A tyrosine on one of the target's helices is the landmark of this site, with hydrophobic side chains to one side and acidic ones to the other. The target is a RelE/ParE family toxin of a type II toxin-antitoxin system from unclassified Actinomycetota, possibly just one domain of it. The binder is a nanobody.

Target sequence: MEFTATPEFLEVYTILDDPTAECVDRAIRRVLVQPDSAWARQNRVVGELGSSWLIALRCHGHDLALYWRQVEAESVELLLLLRQ

Starting nanobody: QVQLQESGGGLEQAGDSLRLSCAASGLTISNYRMGWFRQAPGKEREFVAYITKRGDMAYYTNSVKGRFTISRDNAKNTVYLQMNSLKPEDTAVYYCARRLTSGAYVSVSEAFYWGQGTQVTVSS

Predicted structure:
Amino acid sequence: MEFTATPEFLEVYTILDDPTAECVDRAIRRVLVQPDSAWARQNRVVGELGSSWLIALRCHGHDLALYWRQVEAESVELLLLLRQ
Amino acid sequence: QVQLQESGGGLEQAGDSLRLSCAASGLTISNYRMGWFRQAPGKEREFVAYITKRGDMAYYTNSVKGRFTISRDNAKNTVYLQMNSLKPEDTAVYYCARRLTSGAYVSVSEAFYWGQGTQVTVSS
């Protein structure tokens, strides 16, 4: 499974501390291995780009939201990472 | 004493390929997330590519995705940036960067230890 990341995602991701970044990495790996899973598609979000998916993450006491979408059958896009 | 030494920069023509290397000393890169940033004259340093400790995931800015590949060789304590299909817009000083492991940071400059840089110039 190939993936891309938006500038908005990368602005947050690149400054995460190491344990939080590892936690986010694990979530991304699960999406890439099983993008059709109930876990990866736990929350549907409709926006300007159509349908996307939100995954709620708890990383070392921090609440995060990972937004992603399926672009093609073998490609996903990481849209946004929000601190809650 | 920690050092990140970039090499492999040079003058290229559009469409050429170039491989940058970042040799680390005074640290073991397998313990760190590593990245490449670049800075064109008069611009802020911008993210290019980033690789996880394991090397199993890599992140790219949109303008280089599909053309550039970051990799690591932990045994040689070295990070690479393979740059294919070079464009004049790729002209910049390229910096190797080690992610600092302690604390939360508010800016990229605070979050990384920076190499000295290597110049890449791409003519049309």

Numbering runs sequentially along each chain, without an antibody scheme. Nothing here is measured: the structures are predicted, and a computed interface score decides every outcome.

At the start, the binder's CDR2 lies across the target's Y13, D25, I28 and R29. From CDR1, R33 reaches the target's D18 and D25, while R99 in CDR3 hydrogen-bonds to target backbone at T14, I15 and L16. All substitutions are in the binder. Each candidate is made from, and compared with, the working design, meaning the best so far.

## Candidate 1

What does Y59R do in CDR2?

Result: It is far inferior by the score, and no reliable complex is predicted. The tyrosine rests among the target's F3, F9, L10, Y13 and I28 and hydrogen-bonds to D25. Arginine could in principle pair with that aspartate, but it probably suits the hydrophobic surroundings poorly.

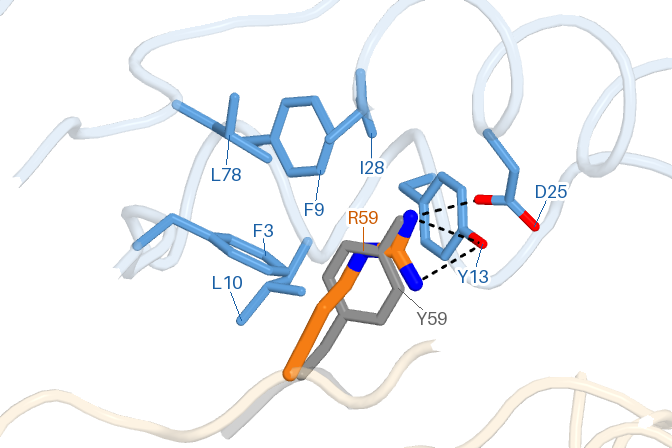
Y59R near the target's F3, Y13 and D25, with the old side chain gray, the new one orange and target residues blue. In every panel, a dashed line is a polar contact in that particular model; the discussion ignores those that don't recur across predictions.

## Candidate 2

How does M57Y, also in CDR2, fare?

Result: By the score, it is greatly inferior. Methionine lies along the target's D25, I28 and R29. Tyrosine touches and hydrogen-bonds to R29 but gives up the other two, suggesting that a rigid ring cannot follow this surface as a flexible chain does.

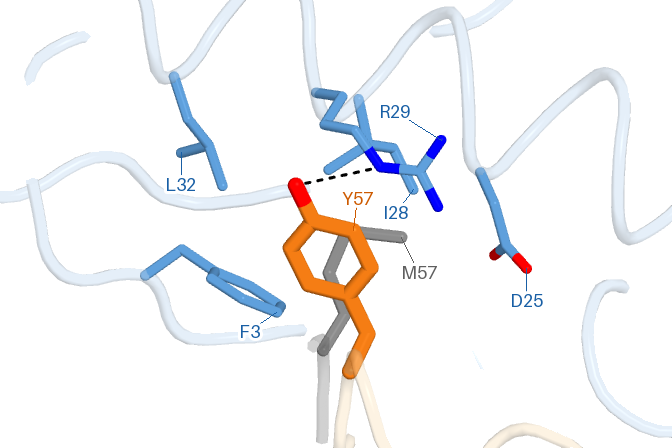
M57Y with the target's D25, I28 and R29.

## Candidate 3

What happens with Y59N?

Result: This candidate is inferior by a wide margin, and the model cannot place it with confidence. Asparagine can form hydrogen bonds, but it is probably too small and polar to cover the target's F3, F9, L10, Y13 and I28 as the ring does.

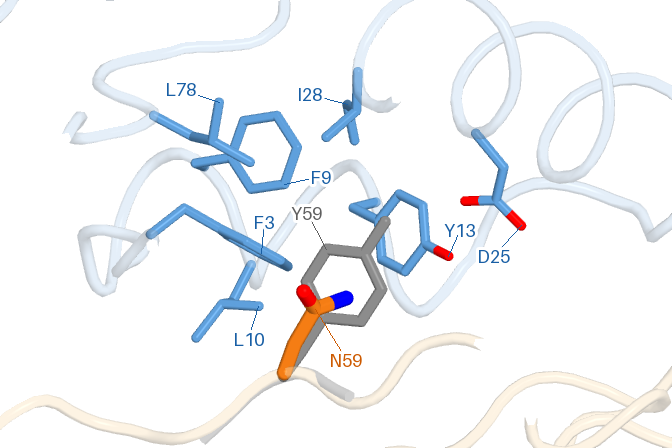
Y59N among the target's F3, F9, L10 and Y13.

## Candidate 4

What comes of R33V in CDR1 with A58Y in CDR2?

Result: The pair is inferior by the score. Arginine forms salt bridges with the target's D18 and D25 and a hydrogen bond to Y13, whereas valine holds no lasting contact. Position 58 only grazes the target's F3 either way. The lost charge pairing is the likelier cause, though neither substitution is tested alone.

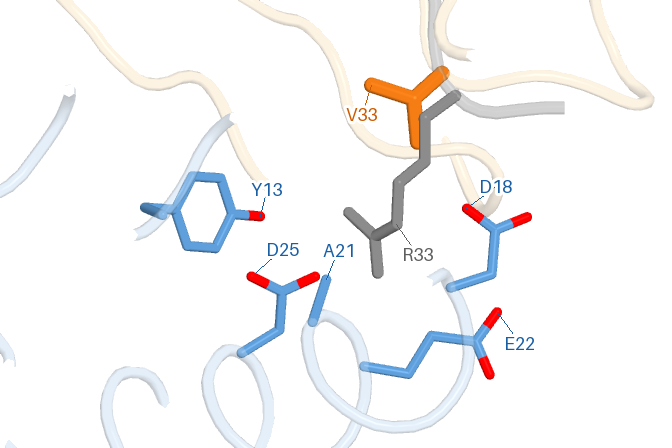
R33V beside the target's Y13, D18 and D25.

## Candidate 5

What is the effect of F112T in CDR3?

Result: It is superior by the score and becomes the working design. Phenylalanine only brushes the target's T14, and threonine makes no consistent contact. Elsewhere, the binder's R33 gains a hydrogen bond to the backbone of target L16 and its Y50 meets target T14, while two salt bridges disappear. Any benefit seems indirect, and the contacts do not clearly explain it.

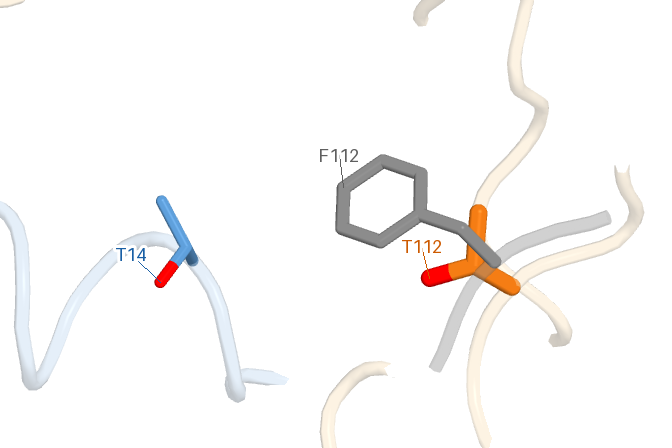
F112T next to the target's T14.

## Candidate 6

How do R33K, M57V and, in CDR3, V106K perform together?

Result: The score rates them far inferior, with no dependable placement. Arginine had engaged the target's Y13, L16, D18 and A21, and methionine its F3, D25 and R29; V106 hardly reached target I15. Lysine offers fewer hydrogen bonds than arginine and valine less reach than methionine, so either could contribute.

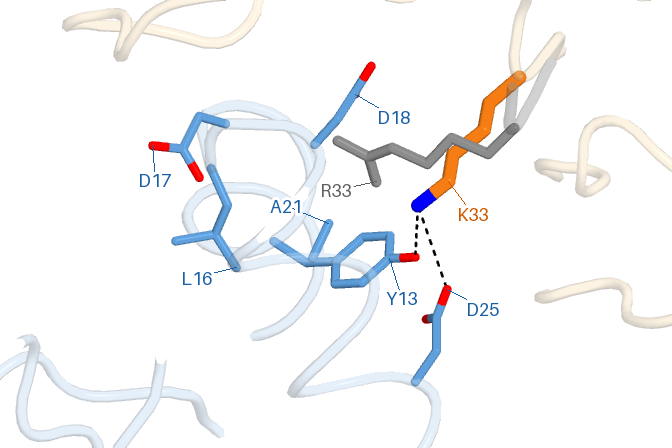
R33K with the target's Y13, L16, D18 and A21.

## Candidate 7

What follows from D56Y in CDR2 plus R99N and V108I in CDR3?

Result: The combination is greatly inferior by the score. Tyrosine loses the aspartate's salt bridge to target R29. Asparagine hydrogen-bonds only to the backbone of target T14, where arginine had spanned I15 through D18. Isoleucine gains contact with target E11, which apparently cannot offset the losses, but their shares are unknown.

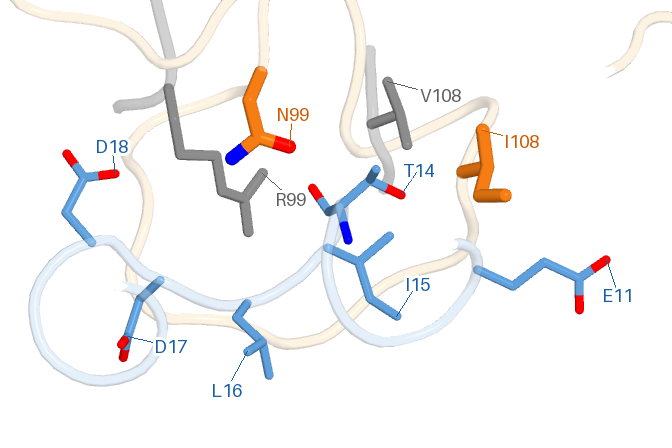
R99N and V108I along the target's E11, T14, I15 and L16.

## Candidate 8

What does T112H do on its own?

Result: It is about level by the score, so threonine stays. Histidine skims the target's T14, which threonine does not steadily touch. The binder's K53 regains a salt bridge to target D18 while its R33 leaves target A21, and such shifts seem to balance out.

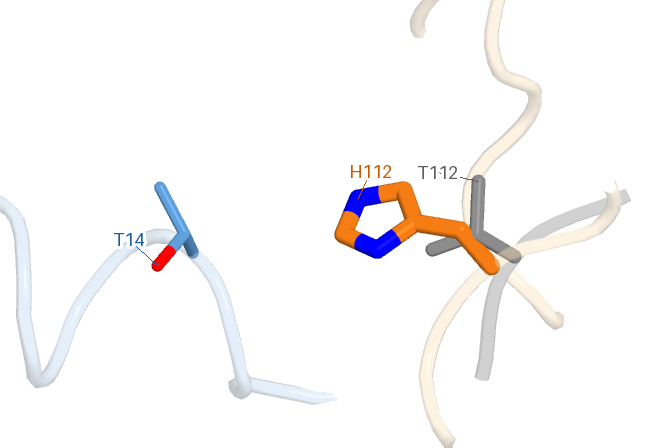
T112H near the target's T14.

## Candidate 9

What if Y59F removes the tyrosine's hydroxyl?

Result: The candidate is inferior by the score. Phenylalanine still sits against the target's F3, F9, Y13 and I28, and adds L10, but the hydrogen bond to D25 is gone. Since arginine and asparagine fare much worse here, the ring probably supplies the main fit and the hydroxyl adds to it.

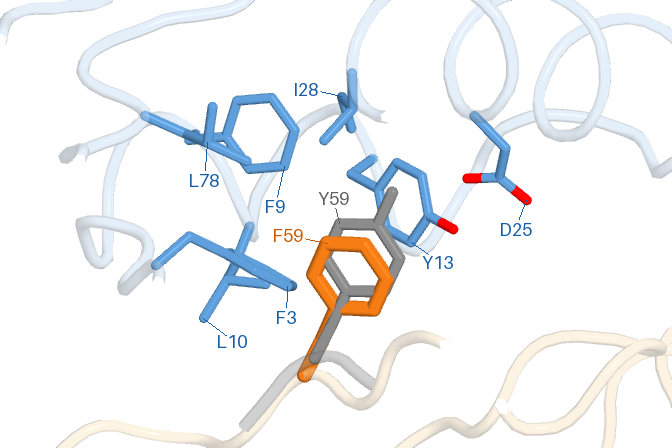
Y59F among the target's F3, F9, Y13, D25 and I28.

## Candidate 10

How does CDR2 respond to K53R with M57R?

Result: This pair is far inferior by the score, and its position on the target is uncertain. Lysine had a salt bridge to target E22, which arginine could in principle keep. M57R looks more suspect, as it puts positive charge where methionine touched the target's F3, D25 and positively charged R29.

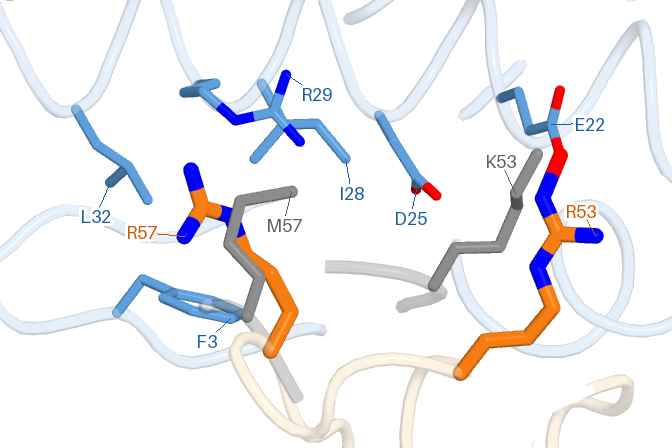
M57R and K53R with the target's E22, D25 and R29.

## Candidate 11

What about A104P and T112H together in CDR3?

Result: The score finds them superior, and both enter the working design. Alanine grazes the target's D17 and H62, proline its R83, and histidine its T14. Elsewhere, the binder's R33 and K53 regain salt bridges to target D25 and D18, respectively. T112H alone made no real difference, which points to the proline or the pairing, perhaps through a stiffer loop.

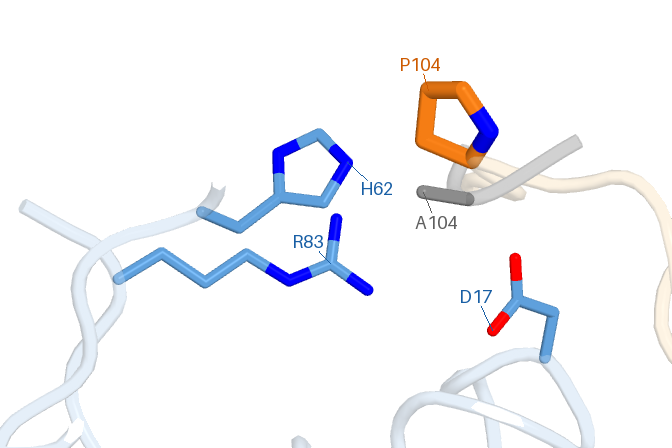
A104P with the target's D17, H62 and R83.

## Candidate 12

How does the trio of R33K, Y50Q in CDR2 and G103L in CDR3 compare?

Result: It is inferior by a large margin. Lysine pairs with the target's E22 and D25 but loses D18. Glutamine scarcely reaches target Y13, where tyrosine lay against Y13 and T14, and leucine loses glycine's backbone hydrogen bond to target D17. The grip around D17 and D18 appears to loosen, though no single substitution can be blamed.

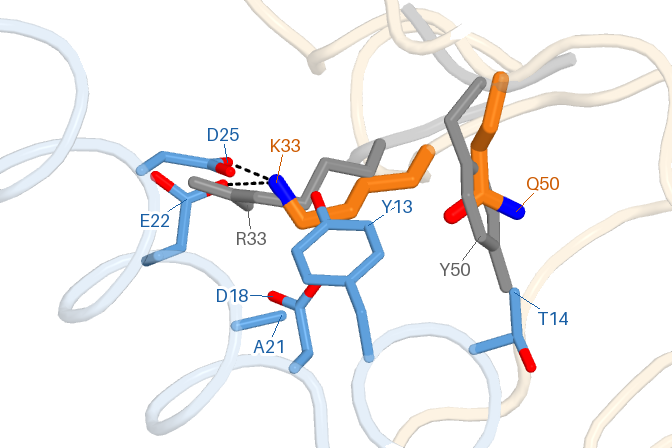
R33K and Y50Q facing the target's Y13, T14, D18 and D25.

## Candidate 13

What do M34V in CDR1 and S102D and S109D in CDR3 bring?

Result: By the score they are superior, and all three are carried forward. None of the new side chains holds a lasting target contact, and of the old ones only S102 brushed target D17. The binder's R33 trades its salt bridge to target D25 for hydrogen bonds to the backbone of Y13 and L16, and framework F47 reaches target P7. The effect looks indirect and cannot be assigned to one substitution.

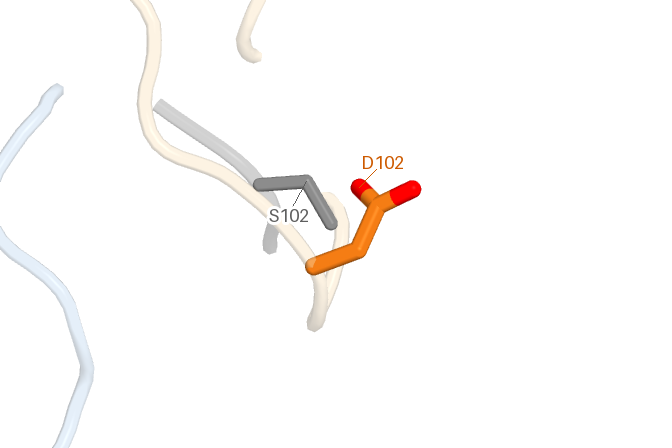
S102D, with the old binder laid onto the new pose and no target residue near enough to draw.

## Candidate 14

What happens when CDR2 takes Y50K, M57T and Y59F?

Result: The candidate is far inferior by the score, and no trustworthy arrangement emerges. The original side chains together covered the target's F3, F9, L10, Y13, T14, D25, I28, R29 and L78. Y59F is already costly alone, and the other two plausibly remove more hydrophobic contact.

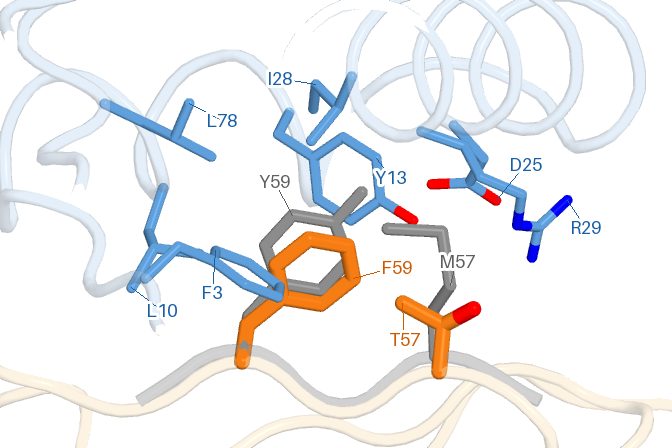
Y59F and M57T near the target's Y13, D25 and I28, with the variant laid onto the earlier design's pose.

## Candidate 15

Where do D56N, M57R and H112F leave the design?

Result: They leave it greatly inferior by the score. Asparagine drops the salt bridge to target R29. Arginine touches target F3 instead of lying along D25, I28 and R29, and brings its charge close to R29. Position 112 meets target T14 either way. Exchanging attraction for repulsion at R29 is a likely, though unisolated, cause.

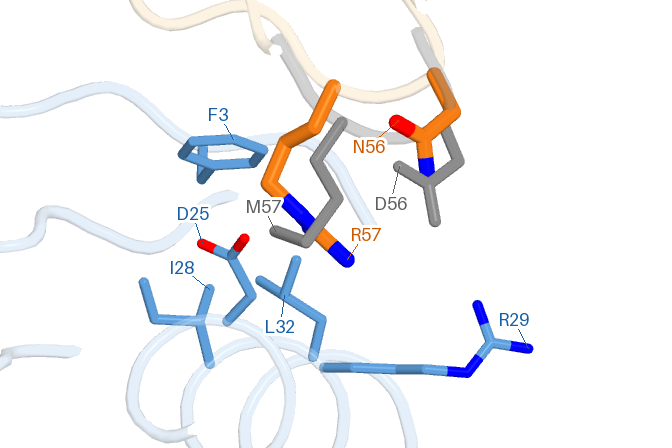
M57R and D56N by the target's F3, I28 and R29.

## Candidate 16

How does Y59D fare alongside V106P?

Result: The score marks this pair far inferior, and the predicted complex is unreliable. Valine had only slight contact with target I15. Aspartate replaces the ring with a negative charge in a hydrophobic patch beside target D25. That probably explains much of the drop, although proline may also disturb CDR3.

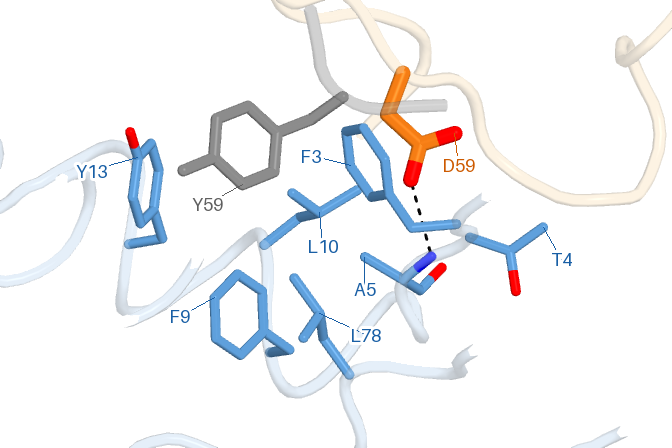
Y59D among the target's F3, F9, L10 and Y13.

## Candidate 17

What is the outcome of Y50T, R99W and V108Q?

Result: The score is essentially unchanged, and the working design stays. Threonine keeps only a faint touch on target Y13. Tryptophan gives up arginine's hydrogen bonds to the target backbone but rests against T14 and D18. Glutamine leaves target E11 to hydrogen-bond to T14 and touch I15. New contacts may offset the lost ones, so neither Y50 nor R99 looks indispensable.

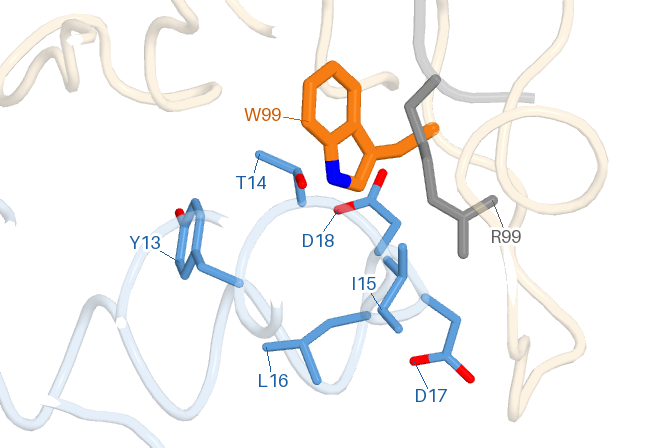
R99W beside the target's T14, I15, L16 and D18.

## Candidate 18

What do R99L and L100D do in CDR3?

Result: They are far inferior by the score, and the model finds no convincing complex. L100 had no regular target contact. Leucine at 99 cannot reproduce arginine's hydrogen bonds to the backbone of target T14, I15 and L16, and lacks tryptophan's broad face. That may matter, but the aspartate could also unsettle the loop.

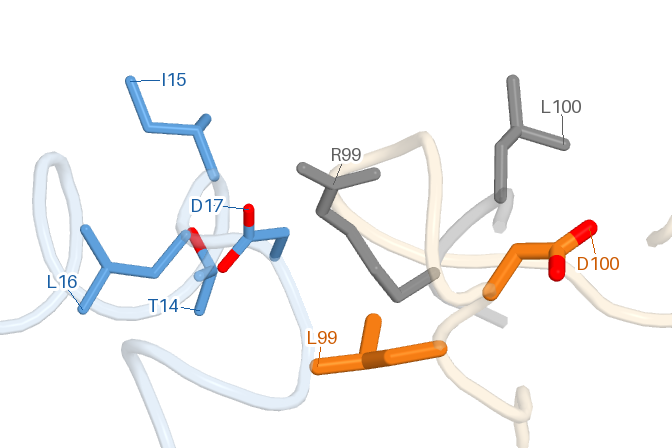
R99L and L100D near the target's T14, I15, L16 and D17.

## What the predictions favor

The best design overall is candidate 13, which carries M34V, S102D, A104P, S109D and F112H. It is far superior to the start by the score, and its interface is predicted with confidence.

Final nanobody: QVQLQESGGGLEQAGDSLRLSCAASGLTISNYRVGWFRQAPGKEREFVAYITKRGDMAYYTNSVKGRFTISRDNAKNTVYLQMNSLKPEDTAVYYCARRLTDGPYVSVDEAHYWGQGTQVTVSS

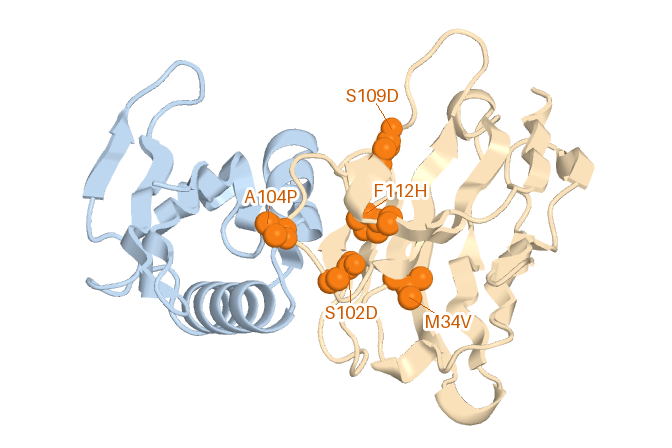
The whole final complex, with the target pale blue, the binder pale orange and side chains that differ from the start as orange spheres.

The predictions favor tyrosine at binder position 59, its ring among the target's F3, F9, L10, Y13, I28 and L78 and its hydroxyl on D25. They favor flexible, uncharged methionine at 57, lying along target D25, I28 and R29. With less certainty, since the evidence comes from combined substitutions, they favor aspartate at 56 to pair with target R29 and arginine at 33 to engage target D18 and the nearby backbone.

The binder's F47 and Y50 cover the helix around target T14, and its R99 hydrogen-bonds to that helix's end, although tryptophan at 99 is tolerated together with Y50T and V108Q. The computed gains come from peripheral positions, mostly in CDR3, with the central side chains left intact.

The things to avoid, by these predictions, are small polar or charged residues at 59, a rigid ring at 57 and, more tentatively, shorter side chains at 57, replacing R33, or placing positive charge beside the target's R29.